Q: The target is a putative endonuclease from Bacteroidota.

Target sequence: MKTLGTHNYYVYILTNKTKTVLYTGVNNDLKNRLYWHKNPEAVEKSFTSRYKCFYLIYFEHFGDIETAINREKQIKGWTRQKKENLIKEFNPDWKFLNEEIE

Starting nanobody sequence: QVQLQESGGGLVQAGGSLRLSCAASGRTARIISMGWYRQAPGKEREFVATITFGGYPEYADSVKGRFTISRDNAKNTVYLQMNSLKPEDTAVYYCAAEQPLRIVALGLTIEEYTYWGQGTQVTVSS

Predicted structure:
């Protein structure tokens, strides 16, 4: 059961098709839907558009925005190897999770 | 498709400790968060603690410093170590697990389902 009236925040890692670039970010569902609808040009100039980081390989869920922002900052500060270690435990085959629907 | 089994509840005197466990079985791939909620008689279910797959915890203010959440991903099991228990901690404790149903990249929208256990009673006597 999803919690009504509670913000859902995700810290995530994206990669490109060749798995050579990693991008760490944070968002929530409502903010991103409004952003897409109103600001299509911003997507064209974002890091993910520039480096083709369209593939989700890891994420975490938080109910508190300060916790999510702090975690995102922590992960952004990691070496690539440390990020890869986390990804390997969660998603050892580096499957593109945005193509999995149940 | 995910079944959660709690254990470790019981009766304990104030100041005491209990350790709750919750094991997930069934279709456990991609469980992203596991955690604990509690419900006292006549009150709404409230958040206690969660932990991400990567081991990052989040606690309710009322339990910080007294409760510790941990997770064993190999066993699909979450634990709640409850120390310095107070009568106010008396409640049914429910294990919860979140699993994604649908993911949309670029905008990163995740639709997920929360599975719940049957609950385990924790009673703290004065």
């Amino acid at each position: 059961m999803k919690t009504l009236g509670t913000h859902n925040y995700y810290v995530y890692i994206l990669t490109n098709k060749t798995k050579t670039v990693l991008y760490t970010g944070v968002n929530n569902d409502l903010k991103n839907r409004l952003y897409w609808h109103k600001n299509p040009e911003a997507v064209e100039k974002s890091f993910t558009s520039r480096y083709k980081c369209f593939y989700l390989i890891y994420f975490e869920h938080f109910g508190d925005i300060e916790t999510a922002i702090n975690r995102e900052k922590q992960i952004k500060g990691w070496t690539r190897q440390k990020k890869e270690n986390l990804i390997k435990e969660f998603n050892p085959d580096w499957k593109f999770l945005n193509e999995e629907i149940e | 498709q995910v079944q959660l089994q709690e254990s470790g509840g019981g009766l304990v005197q104030a100041g005491g400790s209990l350790r709750l466990s919750c094991a997930a079985s069934g279709r456990t791939a991609r469980i992203i968060s596991m955690g604990w909620y509690r419900q006292a008689p006549g009150k709404e279910r409230e958040f206690v603690a969660t932990i991400t797959f990567g081991g990052y915890p989040e606690y309710a203010d009322s339990v910080k410093g007294r409760f510790t959440i941990s997770r064993d991903n190999a066993k699909n099991t979450v634990y709640l170590q409850m120390n310095s228990l107070k009568p106010e901690d008396t409640a049914v404790y429910y294990c919860a697990a979140e699993q994604p149903l649908r993911i949309v990249a670029l905008g990163l929208t995740i639709e997920e389902y929360t599975y719940w256990g049957q609950g385990t009673q924790v009673t703290v006597s004065s």

A: All structures and outcomes here are computed predictions, so real binding may differ.

Q: I'm deciding whether to order the nanobody with I32→T and Y56→D. Does it bind better or worse than the start?

A: Far worse; predicted binding drops sharply. The binder's I32, in CDR1, rests against target F59 and F90, while its Y56, in CDR2, lies on target F62, T67, R71 and Q74. The mutant cannot be placed reliably. Smaller, more polar side chains probably cover these patches poorly, though either mutation could be responsible. The start remains the baseline.

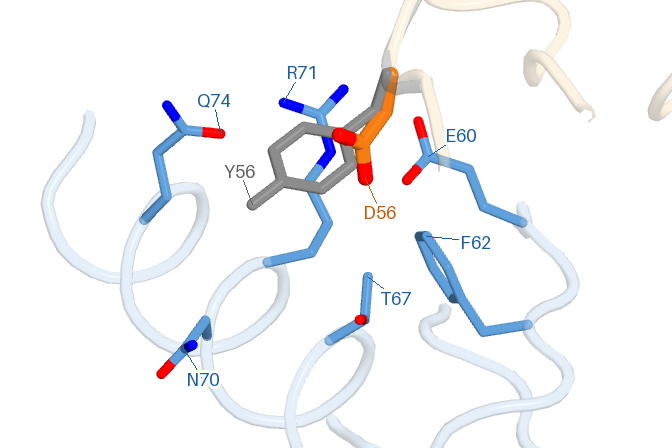
Y56→D is overlaid on the earlier pose near target F62, T67, R71 and Q74, with the old side chain gray, the new one orange and target residues blue. In every panel, a dashed line is a polar contact in that particular model; a bond that most other predictions lack is treated as absent in the text.

Q: Does F53→I with E111→D help or hurt?

A: Neither, by prediction, so the baseline stays. In CDR2, isoleucine keeps phenylalanine's contacts with target E89 and F90 and adds Y58. Binder G54 loses its backbone hydrogen bond to that tyrosine, while binder E58 gains contact with target F62. Position 111, in CDR3, has no consistent partner either way.

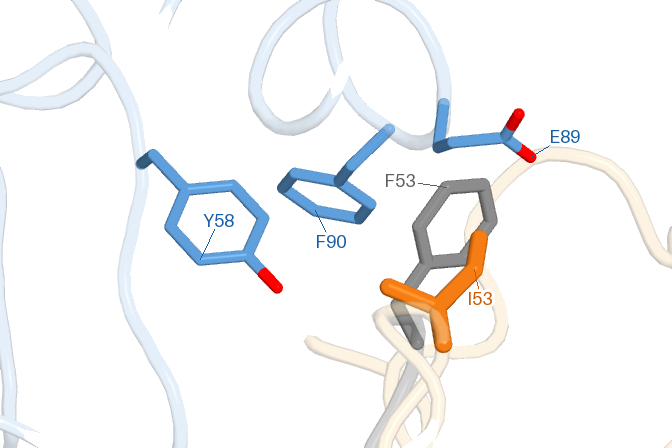
F53→I is shown with target Y58, E89 and F90.

Q: In which direction does F53→W push binding?

A: Downward, in the prediction. Phenylalanine fits against target E89 and F90, whereas the tryptophan mutant has no dependable binding position. The larger ring may be too bulky there.

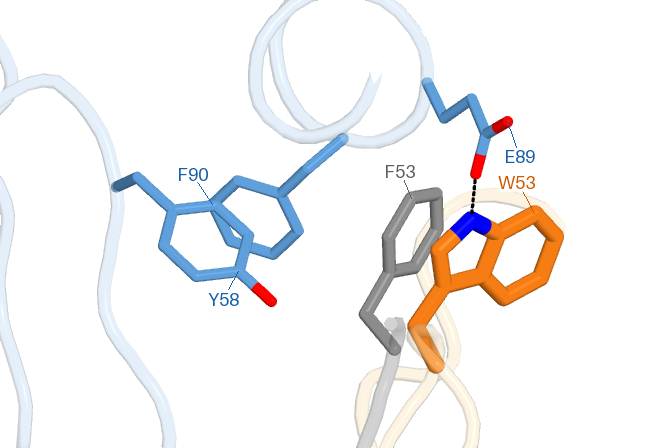
F53→W appears beside target Y58, E89 and F90.

Q: Would I110→Q bind better or worse than the baseline?

A: Worse; expected binding drops. This CDR3 isoleucine sits against target Y10 and F59. The mutant's placement is uncertain, but a polar amide plausibly suits those aromatic rings less well.

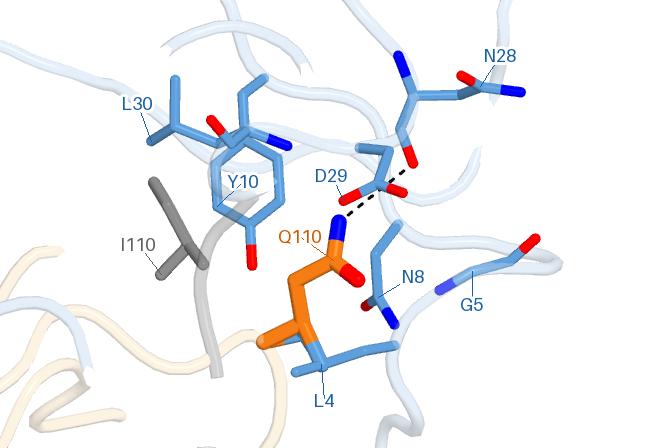
I110→Q is drawn near target N8, Y10 and N28.

Q: Do F53→N and Y56→F together help or hurt?

A: They hurt predicted binding, leaving no trustworthy arrangement. One removes the ring facing target E89 and F90; the other removes the hydroxyl from the ring lying on target F62 and R71. Their effects cannot be separated.

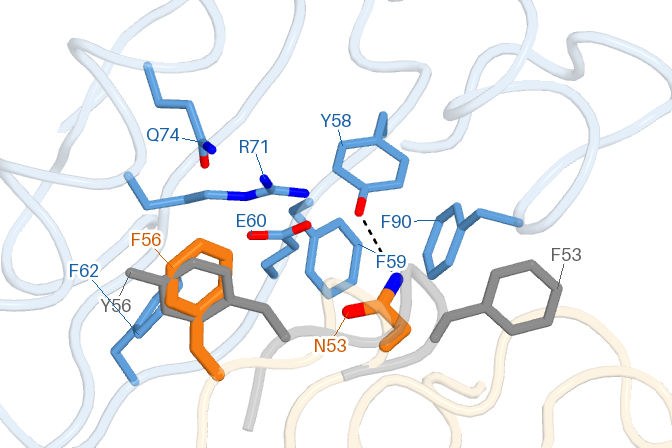
F53→N and Y56→F are shown with target Y58, F62, R71, Q74 and F90.

Q: Which way do G55→R and A105→L move binding?

A: Upward, as modelled, and this mutant becomes the baseline. G55, in CDR2, has no regular partner, but arginine forms a salt bridge with target E89. In CDR3, leucine touches target N98 as alanine does, and binder R30 loses contact with target F90. The charge pair, the larger nonpolar side chain or both could supply the gain.

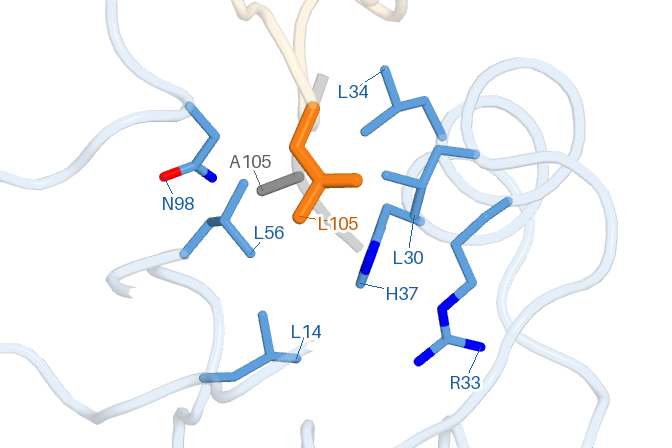
A105→L appears with target L14, L56 and N98.

Q: If I order T52→R on that baseline, is binding better or worse?

A: Much worse, by prediction. This CDR2 threonine hydrogen-bonds to target E60 and nestles against E60 and F62. Arginine might seem a match for glutamate, yet no convincing complex emerges. The spot probably needs a small side chain with a well-placed hydroxyl.

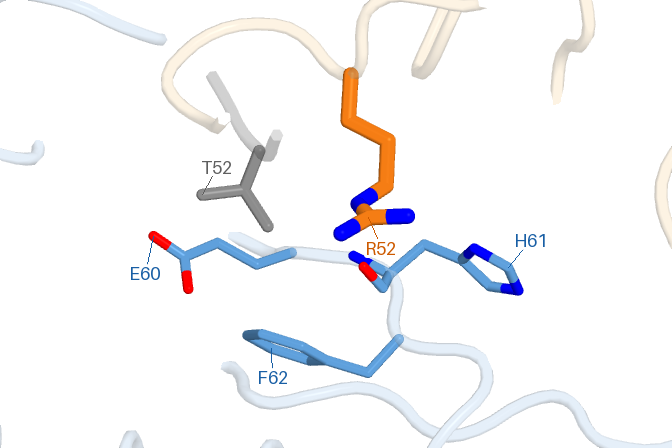
T52→R is shown beside target E60, H61 and F62.

Q: Does R30→Y with T52→K help or hurt?

A: It hurts computed binding badly, and the new contacts are uncertain. Tyrosine removes a CDR1 positive charge near target K95, which looks harmless, while lysine replaces the threonine bonded to target E60. Lysine is the likelier cause, though this pair doesn't isolate it.

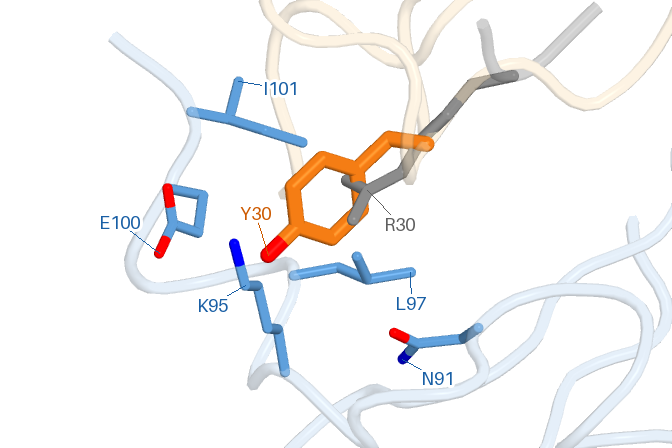
R30→Y is drawn with target K95, L97 and E100.

Q: Where does Y56→H send binding?

A: Steeply downward, in the prediction. Tyrosine spans target F62, T67, R71 and Q74, and the histidine mutant finds no reliable fit. A smaller, more polar ring apparently cannot cover that surface.

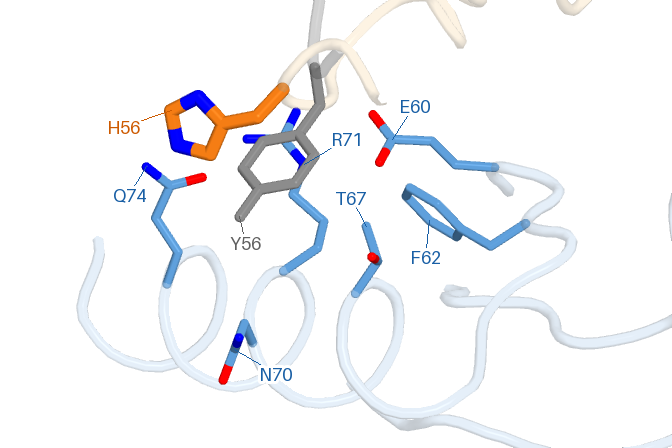
Y56→H is overlaid on the earlier pose near target F62, T67, R71 and Q74.

Q: Is T52→N with F53→R better or worse than the baseline?

A: Far worse in predicted binding, with no clear placement. The threonine hydroxyl bonded to target E60 disappears, and a charged chain replaces the ring against target E89 and F90. Either change might disrupt CDR2's fit.

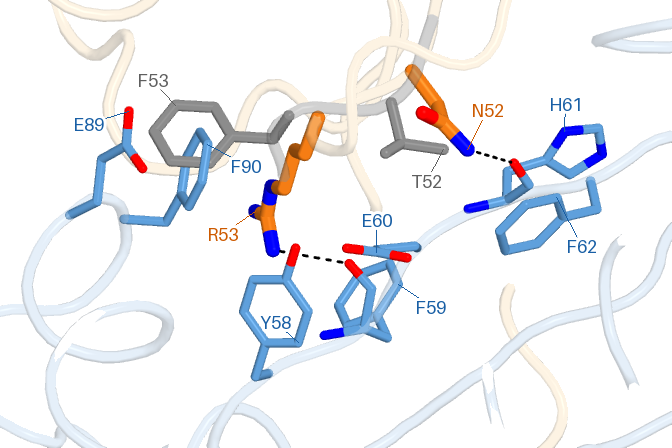
T52→N and F53→R appear with target E60, F62, E89 and F90.

Q: Does I103→V help or hurt?

A: Neither; expected binding is about the same, and isoleucine stays. This CDR3 residue touches target L56, F59, L97 and N98, whereas valine reaches only N98. Binder E112 also loses its hydrogen bond to target Y10. Perhaps in compensation, binder R102 meets target I101 and binder E58 bonds to the backbone of target G63.

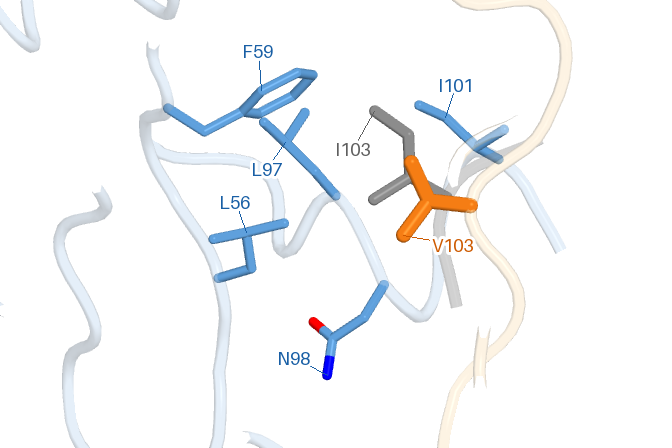
I103→V is shown among target L56, F59, L97, N98 and I101.

Q: In which direction does T52→K alone push binding?

A: Far downward, as computed. Threonine's fit against target E60 and F62 gives way to an uncertain complex. Lysine is thus enough to do the damage without R30→Y, despite its complementary charge.

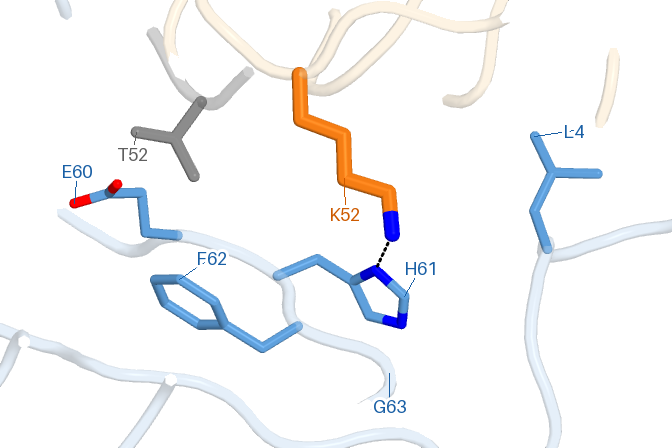
T52→K is drawn beside target E60, H61 and F62.

Q: Does T52→K with L105→S bind better or worse than the baseline?

A: Far worse, by prediction. Neither position 52's contacts with target E60 and F62 nor position 105's with target N98 can be confirmed in the mutant. Lysine alone is so damaging that serine's effect is unreadable.

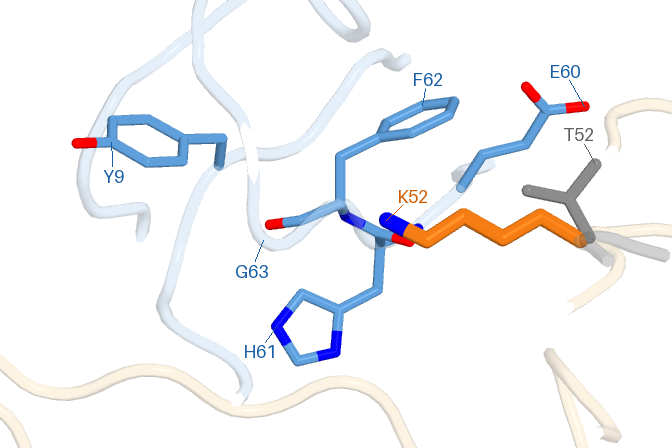
T52→K is overlaid on the earlier pose near target E60, H61 and F62.

Q: Does E112→L help or hurt?

A: It helps predicted binding and joins the baseline. The CDR3 glutamate hydrogen-bonds to target Y10 and H61 and leans on Y10. Leucine instead rests against H61, while binder E58 gains a bond to the backbone of target G63. This aromatic patch may prefer a nonpolar neighbor, since stripping water from a charge can cost more than hydrogen bonds repay.

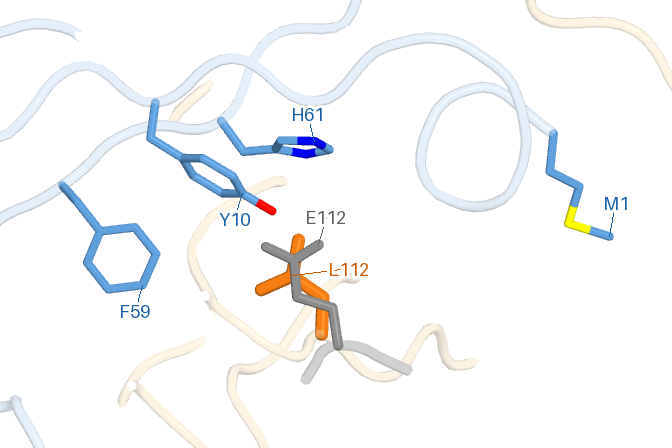
E112→L appears with target Y10, F59 and H61.

Q: Which way do T52→I and L105→F push binding?

A: Sharply downward, as modelled, with no credible placement. Isoleucine is branched like threonine but lacks the hydroxyl for target E60, and phenylalanine adds bulk where leucine meets target N98. The earlier mutants cast suspicion on position 52, without clearing 105.

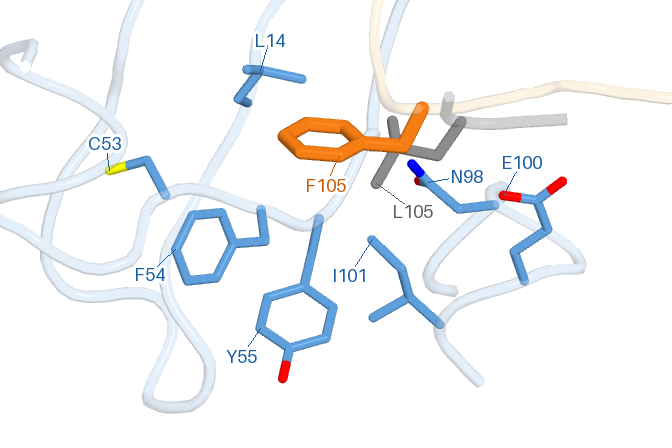
L105→F is shown near target L14, F54 and N98.

Q: I'm considering L106→P. Better or worse?

A: Better; predicted binding improves, and the baseline takes the proline. Neither residue makes lasting contact with the target, so contacts don't explain the gain. Proline might stiffen CDR3 in a suitable shape.

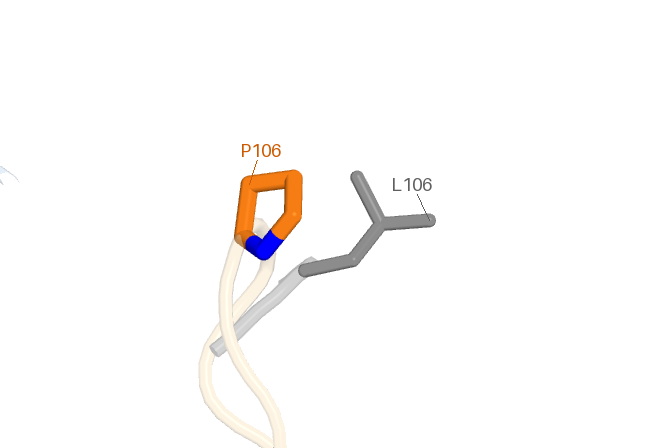
L106→P is shown with no target residue close enough to draw.

Q: Does L108→I help or hurt?

A: It hurts expected binding, so leucine stays. Both CDR3 side chains touch target Y12, and isoleucine adds contact with target L14 and a backbone hydrogen bond to target N32. Binder G107 gains a backbone bond to target N27, while binder L112 loses a contact with target F59 present in this baseline. That loss may matter, but the contacts give no clear explanation.

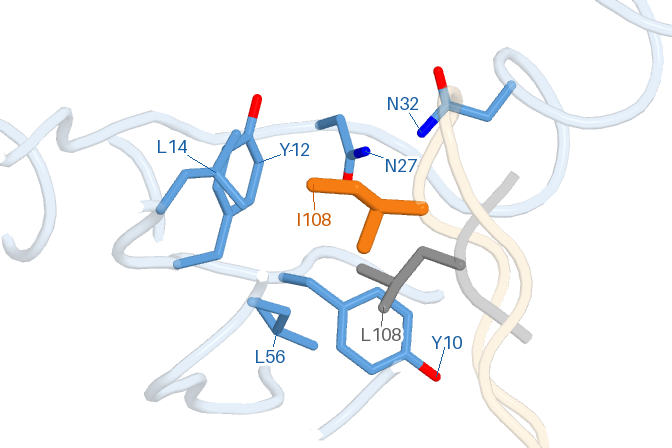
L108→I is drawn with target Y12, L14, N27 and N32.

Q: Which design is best overall?

A: The one carrying G55→R, A105→L, L106→P and E112→L. It is predicted to bind far better than the start, with a confidently modelled interface.

Its sequence: QVQLQESGGGLVQAGGSLRLSCAASGRTARIISMGWYRQAPGKEREFVATITFGRYPEYADSVKGRFTISRDNAKNTVYLQMNSLKPEDTAVYYCAAEQPLRIVLPGLTIELYTYWGQGTQVTVSS

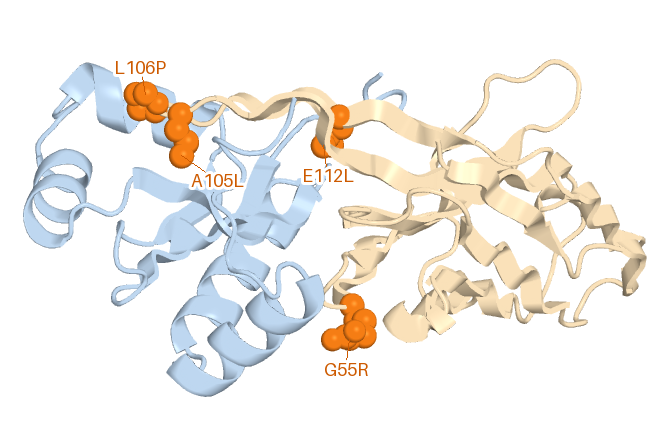
The whole complex shows the target in pale blue and the binder in pale orange, with orange spheres for binder R55, L105, P106 and L112.

Q: What does this target want from a binder?

A: In CDR2, the predictions favor a small hydroxyl-bearing threonine at 52 for target E60, tyrosine at 56 across target F62 and R71, and a moderately sized hydrophobic residue at 53 against target F90. Binder R55, paired with target E89, and L105 are favored together.

Around target Y10, Y12, F59 and H61, they favor nonpolar side chains: binder L108, I110 and L112, and probably I32. Proline suits binder position 106, and 103 tolerates isoleucine or valine.

They argue against long positive side chains at 52, tryptophan at 53, histidine at 56, isoleucine at 108 and glutamine at 110.